Client: How does a small helical binder hold a surface where leucines and an isoleucine lie among arginines and glutamates? It has to cover nonpolar patches while accommodating the charges around them. The target is an RNA polymerase sigma-70 factor of the ECF subfamily, from Bacillales.

Target sequence: MTDIELESLILSAMQGKKEAFARLIERFRTYAFQTAYGFLQDRMDAEDVVQEAFTKAYFSIGKLQSPHAFHSWFSRIVTNLCLDRLKRRRYSLASERIEEVAEQRDSASGLSRSLERLTIEEALGRLSPEMREVLVLRELQGFDYQEIAEILRIPIGTVRSRLHAGRLHLRKHLAPE

Starting minibinder: MTNSELYTEYFMVAVALNEAADDAYEALGPDDPAAQAFEREVKDLLHRAHRELGAIMEANDRR

A model of the two together, with the target as the first chain:
Amino acid sequence: MTDIELESLILSAMQGKKEAFARLIERFRTYAFQTAYGFLQDRMDAEDVVQEAFTKAYFSIGKLQSPHAFHSWFSRIVTNLCLDRLKRRRYSLASERIEEVAEQRDSASGLSRSLERLTIEEALGRLSPEMREVLVLRELQGFDYQEIAEILRIPIGTVRSRLHAGRLHLRKHLAPE
Amino acid sequence: MTNSELYTEYFMVAVALNEAADDAYEALGPDDPAAQAFEREVKDLLHRAHRELGAIMEANDRR
């Protein structure tokens, strides 16, 4: 699909044409799932976020100022839904902080000692939630450091240090030989 | 090549390009117009590449 064809499709969806929006779903669904899975590390939660994101987009796409803004606008919907779920997880885990869980899903748990090259999905799952969040926001969603600091409500220096550490961990497990 | 392998390769290219944009800011300063333009070009390129990769992956699932 060319950029002109995609822009025309977005414009039609902005005007309320349901068939155009359905085609946008097919076009962006893989992107949305991979982004959500990157954040959530849970297939069912990611699928639920994708469905919810397209529902929200359907009812609000008419407010979009330009078809050129669609990708960034939709990315923000997905991001907000993911971060809300992660916030609820942290709140729930804090209230259930009874060390029945042997190891959190930190790096180095389970099969982390395997010499096999990991996929990106596996490598992201081994990172701390904090490193994973900044990596997904920077590398998949394209937010700059100031935006990430605002989204996560952390100092910009913390964004920089977490990105640095997260990138090193990814390279350790994903780099070509 | 599987879709997971394709996505993994894309992700590592995205990391490298975003690091180059970060390095441009370190070299020139956050207010430098050339560094800002480079960051914007990297973001636009990666958004397009990710969208096209999604289409390739969907075609690959279909066989």

Consultant: Both of the binder's helices meet that surface. Every structure and binding effect here is a model's prediction, not an experimental finding.

Client: The first round changes E to R at binder position 9, in the first helix. E9 forms a salt bridge with target R117.

Consultant: The change is predicted to be harmless, with no gain, so the start remains the running best. R9 finds no lasting partner, which suggests the bridge is dispensable.

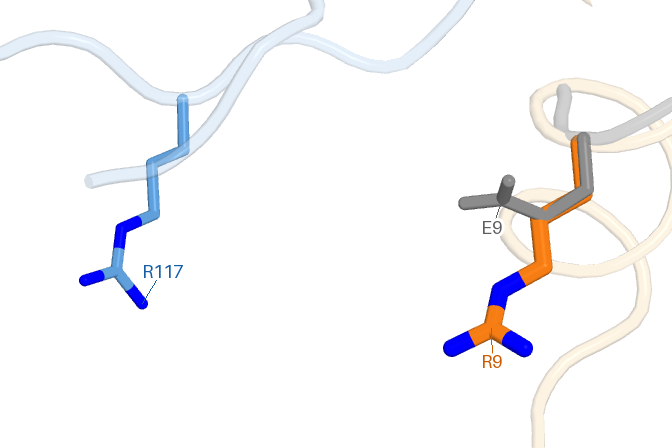
E to R at position 9 near target R117, with the old side chain gray, the new one orange and the target blue. These views use one predicted model apiece and draw its polar contacts as dashes; the text goes by what most predictions agree on, which may be fewer bonds.

Client: What about Y to R at position 25, where the tyrosine has no stable contact with the target?

Consultant: Predicted affinity holds level. Arginine makes no stable contact either, so this position probably contributes little directly.

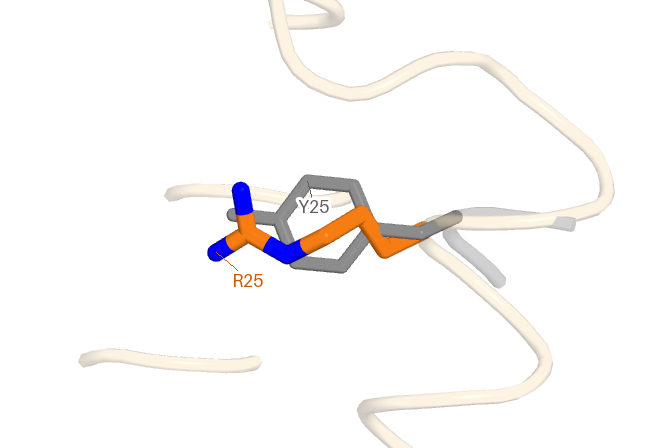
Y to R at position 25, with no target residue near enough to draw.

Client: Suppose E to L at position 9 replaces the partner of target R117.

Consultant: That design is predicted to bind worse. L9 has no regular target contact. Since arginine also loses the bridge, the cost may come from leaving a nonpolar group exposed.

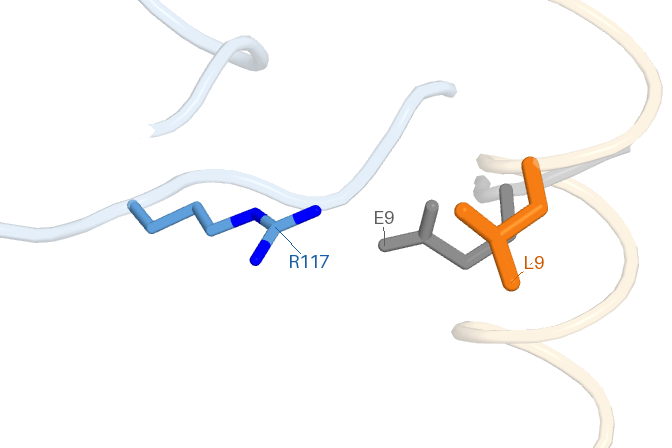
E to L at position 9, beside target R117.

Client: And D to R at position 22? This first-helix aspartate bridges to target R138 and R167, and both hydrogen bonds to and rests against Y145.

Consultant: This is computed to be unfavorable. R22 still lies against Y145, but the bridges and hydrogen bond disappear, and its positive charge sits near R138. Repulsion likely replaces attraction.

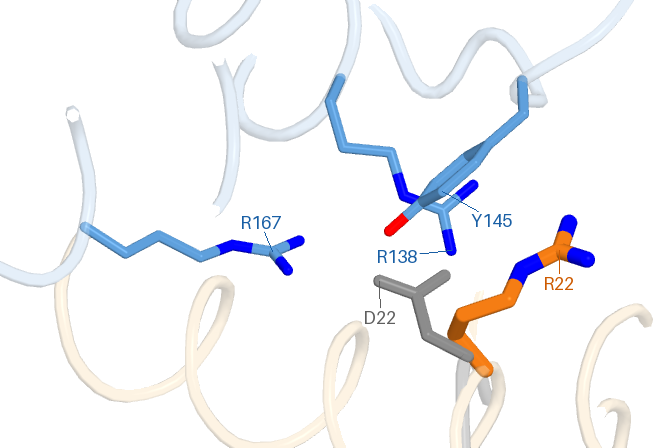
D to R at position 22, with target R138, Y145 and R167.

Client: V15, in the first helix, nestles against target E139 and R167. How does V to W at position 15 fare?

Consultant: Predicted affinity decreases. Tryptophan additionally reaches target L170, R171 and L174, but binder Y7, T8 and F11 lose touch with target E121, L174 and L124, respectively. Its bulk may push the helix out of place.

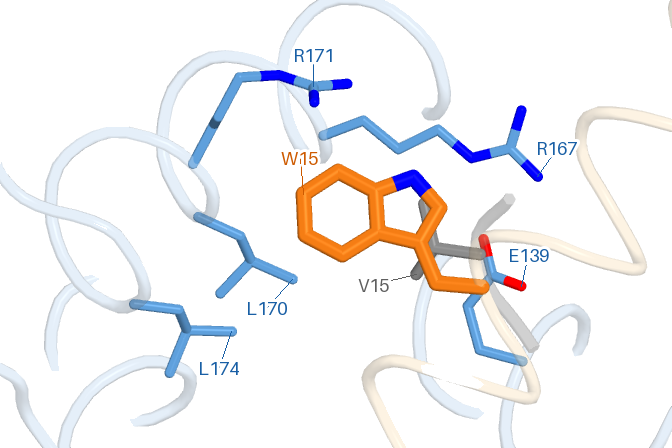
V to W at position 15, with target E139, R167, L170, R171 and L174.

Client: And V to F at position 15, replacing the same valine against target E139 and R167?

Consultant: It is predicted to bind far worse. F15 touches R167 and L170, loses E139, and disrupts the same contacts along the helix. Both rings seem too large, though the contacts don't explain why phenylalanine costs more.

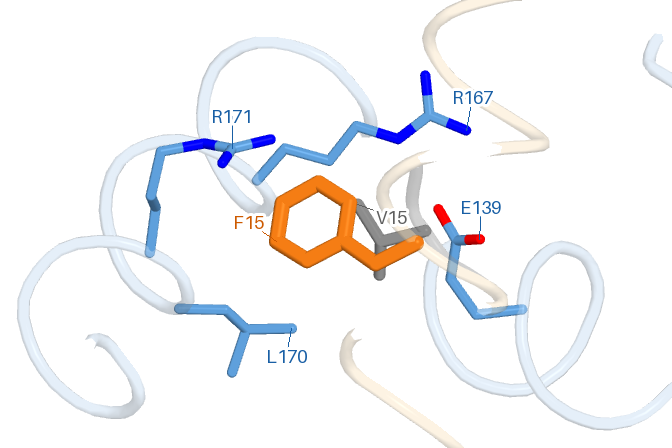
V to F at position 15, with target E139, R167, L170 and R171.

Client: In the second helix, E58 hydrogen bonds to target T30. What does E to Y at position 58 do?

Consultant: It is expected to reduce affinity. Tyrosine leans on target E26 and R27 instead, and binder R48 loses its bridge to target D3. The new packing apparently cannot repay the lost polar contacts.

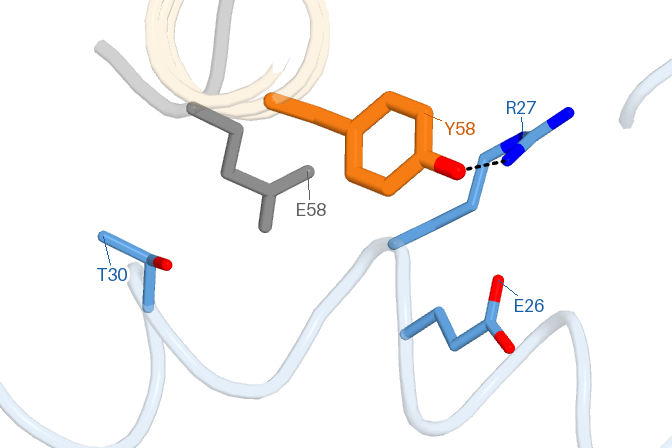
E to Y at position 58, with target E26, R27 and T30.

Client: Next is R to E at position 51. This second-helix arginine bridges to target D3, touches L6 and F28, and sits near the like-charged R27.

Consultant: The computed effect is neutral. E51 pairs with R27 and retains F28, but gives up D3 and L6, so gains and losses plausibly cancel.

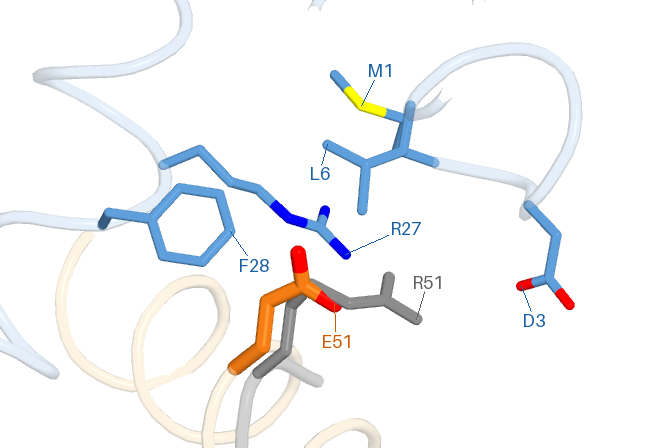
R to E at position 51, with target M1, D3, L6, R27 and F28.

Client: What of Y to Q at position 7? The first-helix tyrosine contacts target Q34, I120, E121 and L140.

Consultant: The change is predicted to be harmful. Glutamine keeps only Q34 and I120, while binder S4 loses its hydrogen bond to target E121 and binder F11 parts from L124. A ring may seat this end of the helix more firmly.

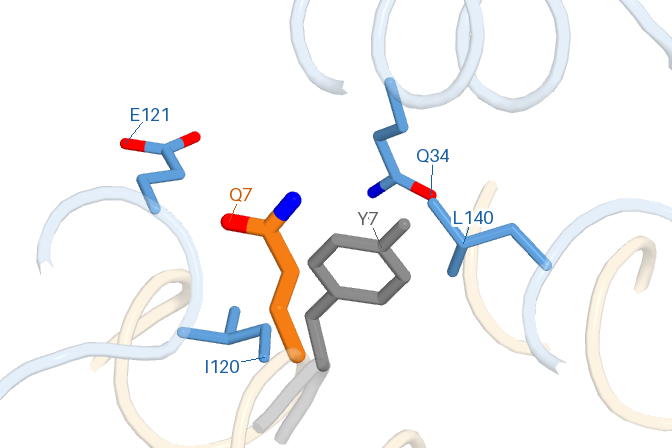
Y to Q at position 7, with target Q34, I120, E121 and L140.

Client: E19 lies along target R167 and forms a salt bridge with R171. How about E to K at position 19?

Consultant: Predicted binding is about the same. K19 only grazes R167, and the bridge is gone. Flexible lysine may turn away from the arginines, so this pairing looks less important than those of binder D22.

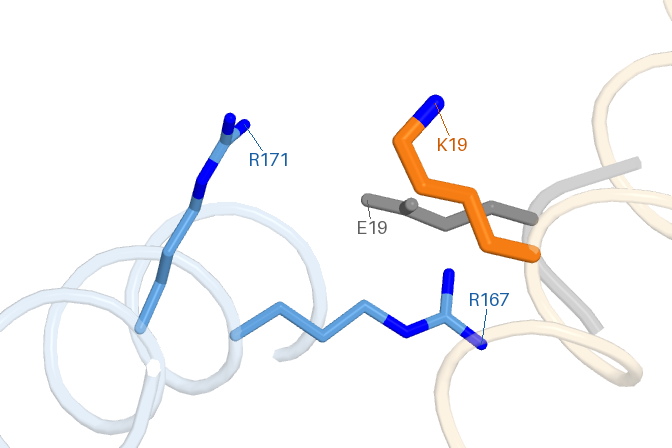
E to K at position 19, with target R167 and R171.

Client: Then comes F to L at position 11, where the ring sits among target I120, L124, E139, L140 and L170.

Consultant: This is predicted to be harmless, without improving on the start. Leucine retains only I120 and E139. It is still hydrophobic, but the contacts don't explain why so much packing can be spared.

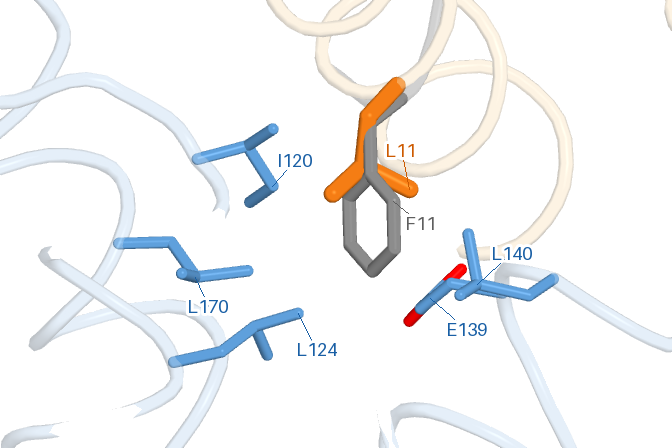
F to L at position 11, with target I120, L124, E139, L140 and L170.

Client: And E to M at position 9, again replacing the glutamate paired with target R117?

Consultant: Predicted affinity decreases. M9 establishes no lasting contact. With both methionine and leucine unfavorable and arginine tolerated, the position seems to prefer a charged residue of either sign.

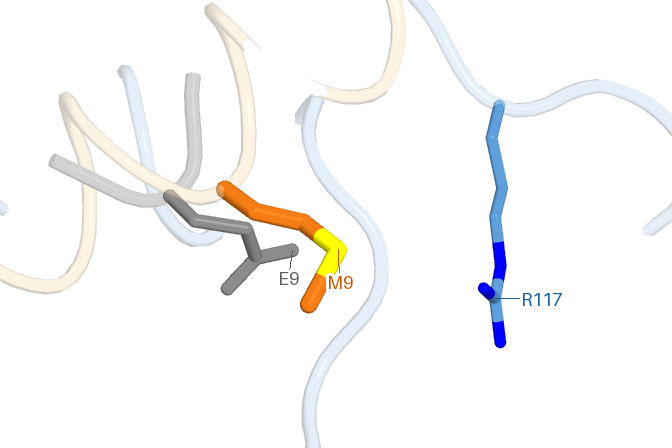
E to M at position 9, beside target R117.

Client: What about R to L at position 51, replacing the arginine that contacts target D3, L6 and F28 close to R27?

Consultant: This design is predicted to bind better and becomes the running best, so L51 carries forward. Leucine settles against R27 and F28. Glutamate also removes the like-charge pairing without a net gain, so the benefit probably involves nonpolar packing on the phenyl ring and the arginine's carbon chain.

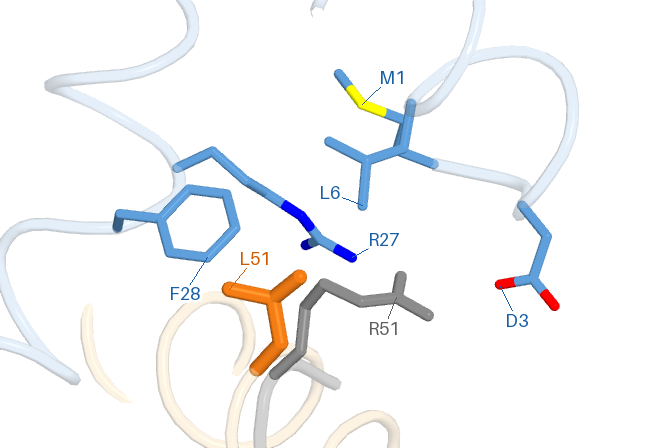
R to L at position 51, with target M1, D3, L6, R27 and F28.

Client: On that design, consider S to R at position 4. The serine, early in the first helix, hydrogen bonds to target E121.

Consultant: Affinity is expected to stay much the same. R4 rests on target T119 rather than pairing with E121, perhaps exchanging one modest contact for another.

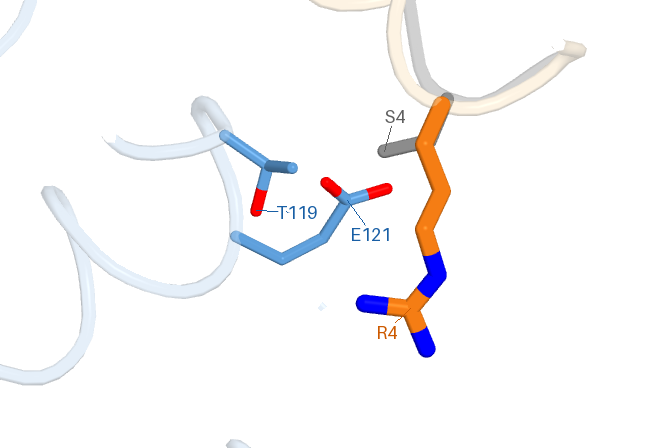
S to R at position 4, with target T119 and E121.

Client: E39, in the second helix, bridges to target R138. What happens with E to Y at position 39?

Consultant: The change is computed to be neutral. Tyrosine hydrogen bonds to R138 and lies against it and target D144, while binder N18 gains hydrogen bonds to R138. These contacts may simply compensate for the bridge.

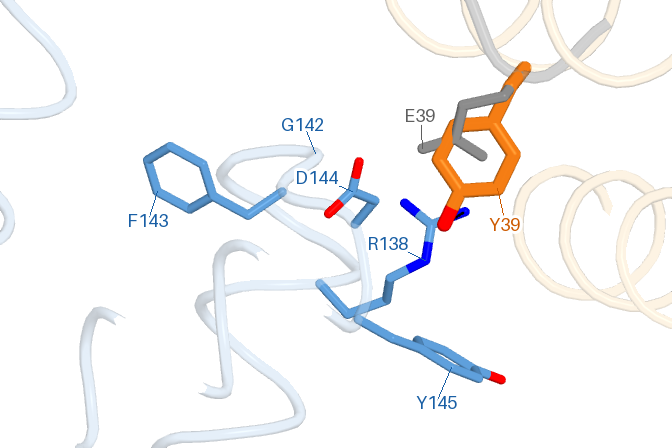
E to Y at position 39, with target R138, G142, F143, D144 and Y145.

Client: And Y to H at position 7, in place of the tyrosine against target Q34, I120, E121 and L140?

Consultant: Predicted affinity is essentially unchanged. Histidine loses L140 but keeps Q34 and I120 and hydrogen bonds to E121. Unlike glutamine, it preserves both a ring and contact with E121, either of which could explain the tolerance.

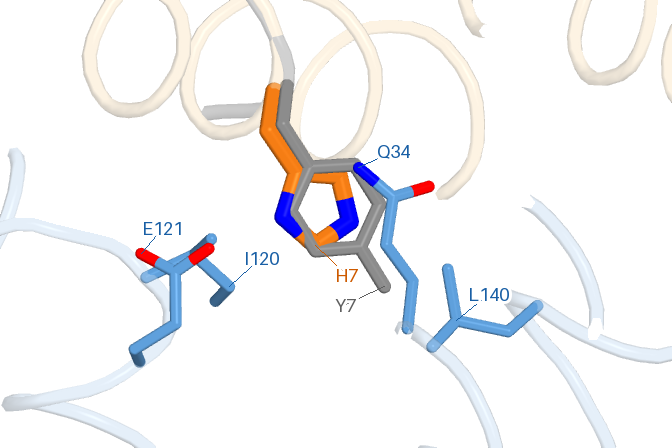
Y to H at position 7, with target Q34, I120, E121 and L140.

Client: In the running best, E58 touches and bridges to target R29, besides hydrogen bonding to T30. How does E to D at position 58 compare?

Consultant: It is predicted to be harmless, with no advantage. Aspartate keeps the bridge and the hydrogen bond. Given the tyrosine result, the acidic group appears to matter more than its reach.

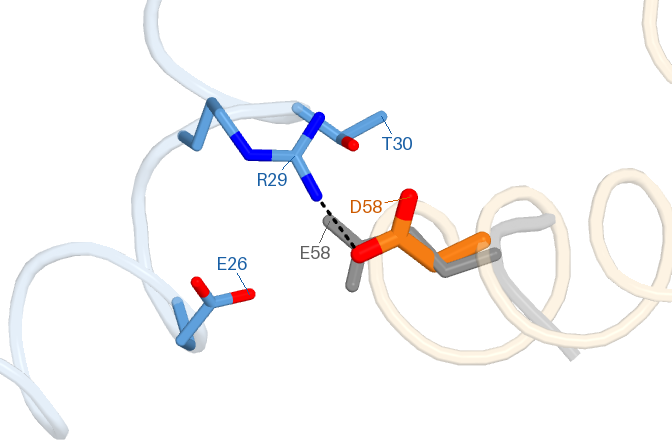
E to D at position 58, with target E26, R29 and T30.

Client: A55, in the second helix, just brushes target R27. What about A to M at position 55?

Consultant: Binding is computed to be comparable. Methionine lies against R27, but binder L51 shifts from R27 to target Y31. The packing may be redistributed rather than increased.

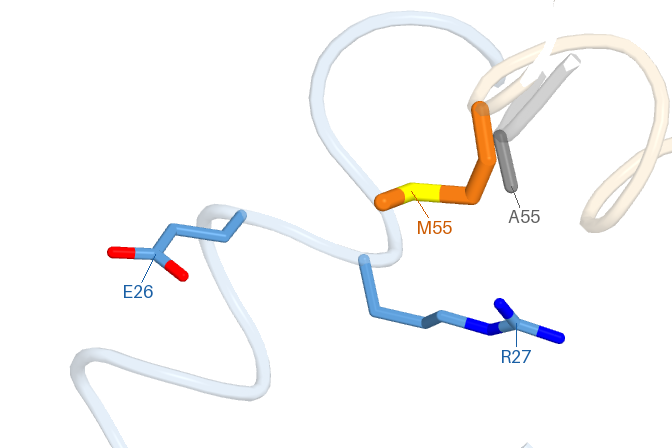
A to M at position 55, with target E26 and R27.

Client: And M to Q at position 57? In the running best, this second-helix methionine rests on target T30.

Consultant: The change is expected to enhance affinity, and it is kept. Glutamine gives up the T30 contact and hydrogen bonds to target Q34. An amide likely suits this polar neighborhood better than methionine's nonpolar chain.

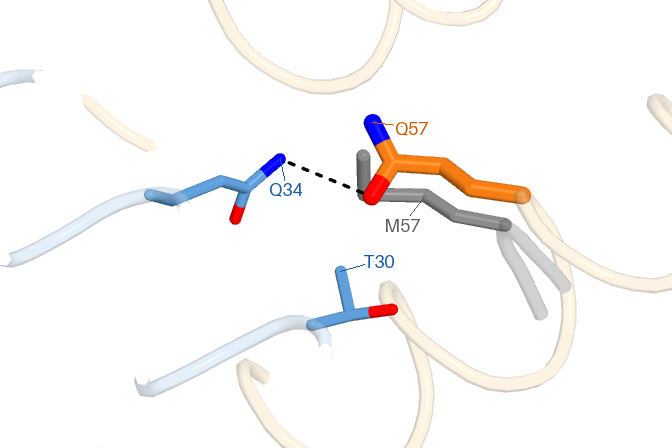
M to Q at position 57, with target T30 and Q34.

Client: Which design comes out best overall?

Consultant: The one combining R to L at position 51 with M to Q at position 57. It is predicted to bind far better than the start, and its interface is modelled with confidence.

Final sequence: MTNSELYTEYFMVAVALNEAADDAYEALGPDDPAAQAFEREVKDLLHRAHLELGAIQEANDRR

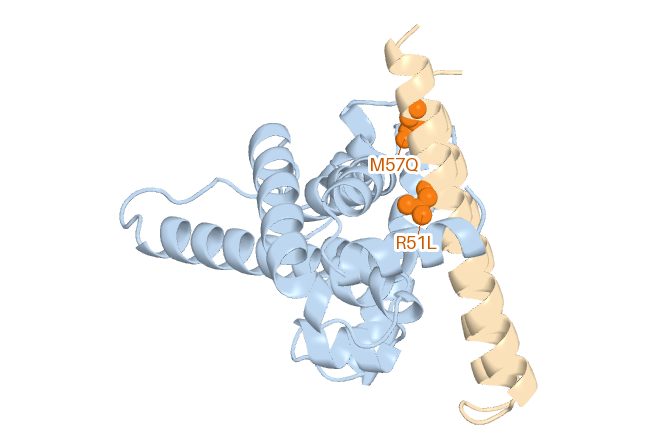
The whole final complex, with the target pale blue, the binder pale orange and the side chains that differ from the start as orange spheres.

Client: So what does this target want from a binder?

Consultant: On the binder's first helix, the predictions favor tyrosine or histidine at 7, a hydrophobic residue at 11 against target I120, compact valine at 15, and aspartate at 22 facing target R138 and R167. On the second, they favor leucine at 51 against target R27 and F28, glutamine at 57 for target Q34, and an acid at 58 for target R29 and T30. Binder positions 4, 19, 25, 39 and 55 tolerate the changes tried. The predictions argue against glutamine at 7, nonpolar residues at 9, aromatic rings at 15, arginine at 22 and tyrosine at 58.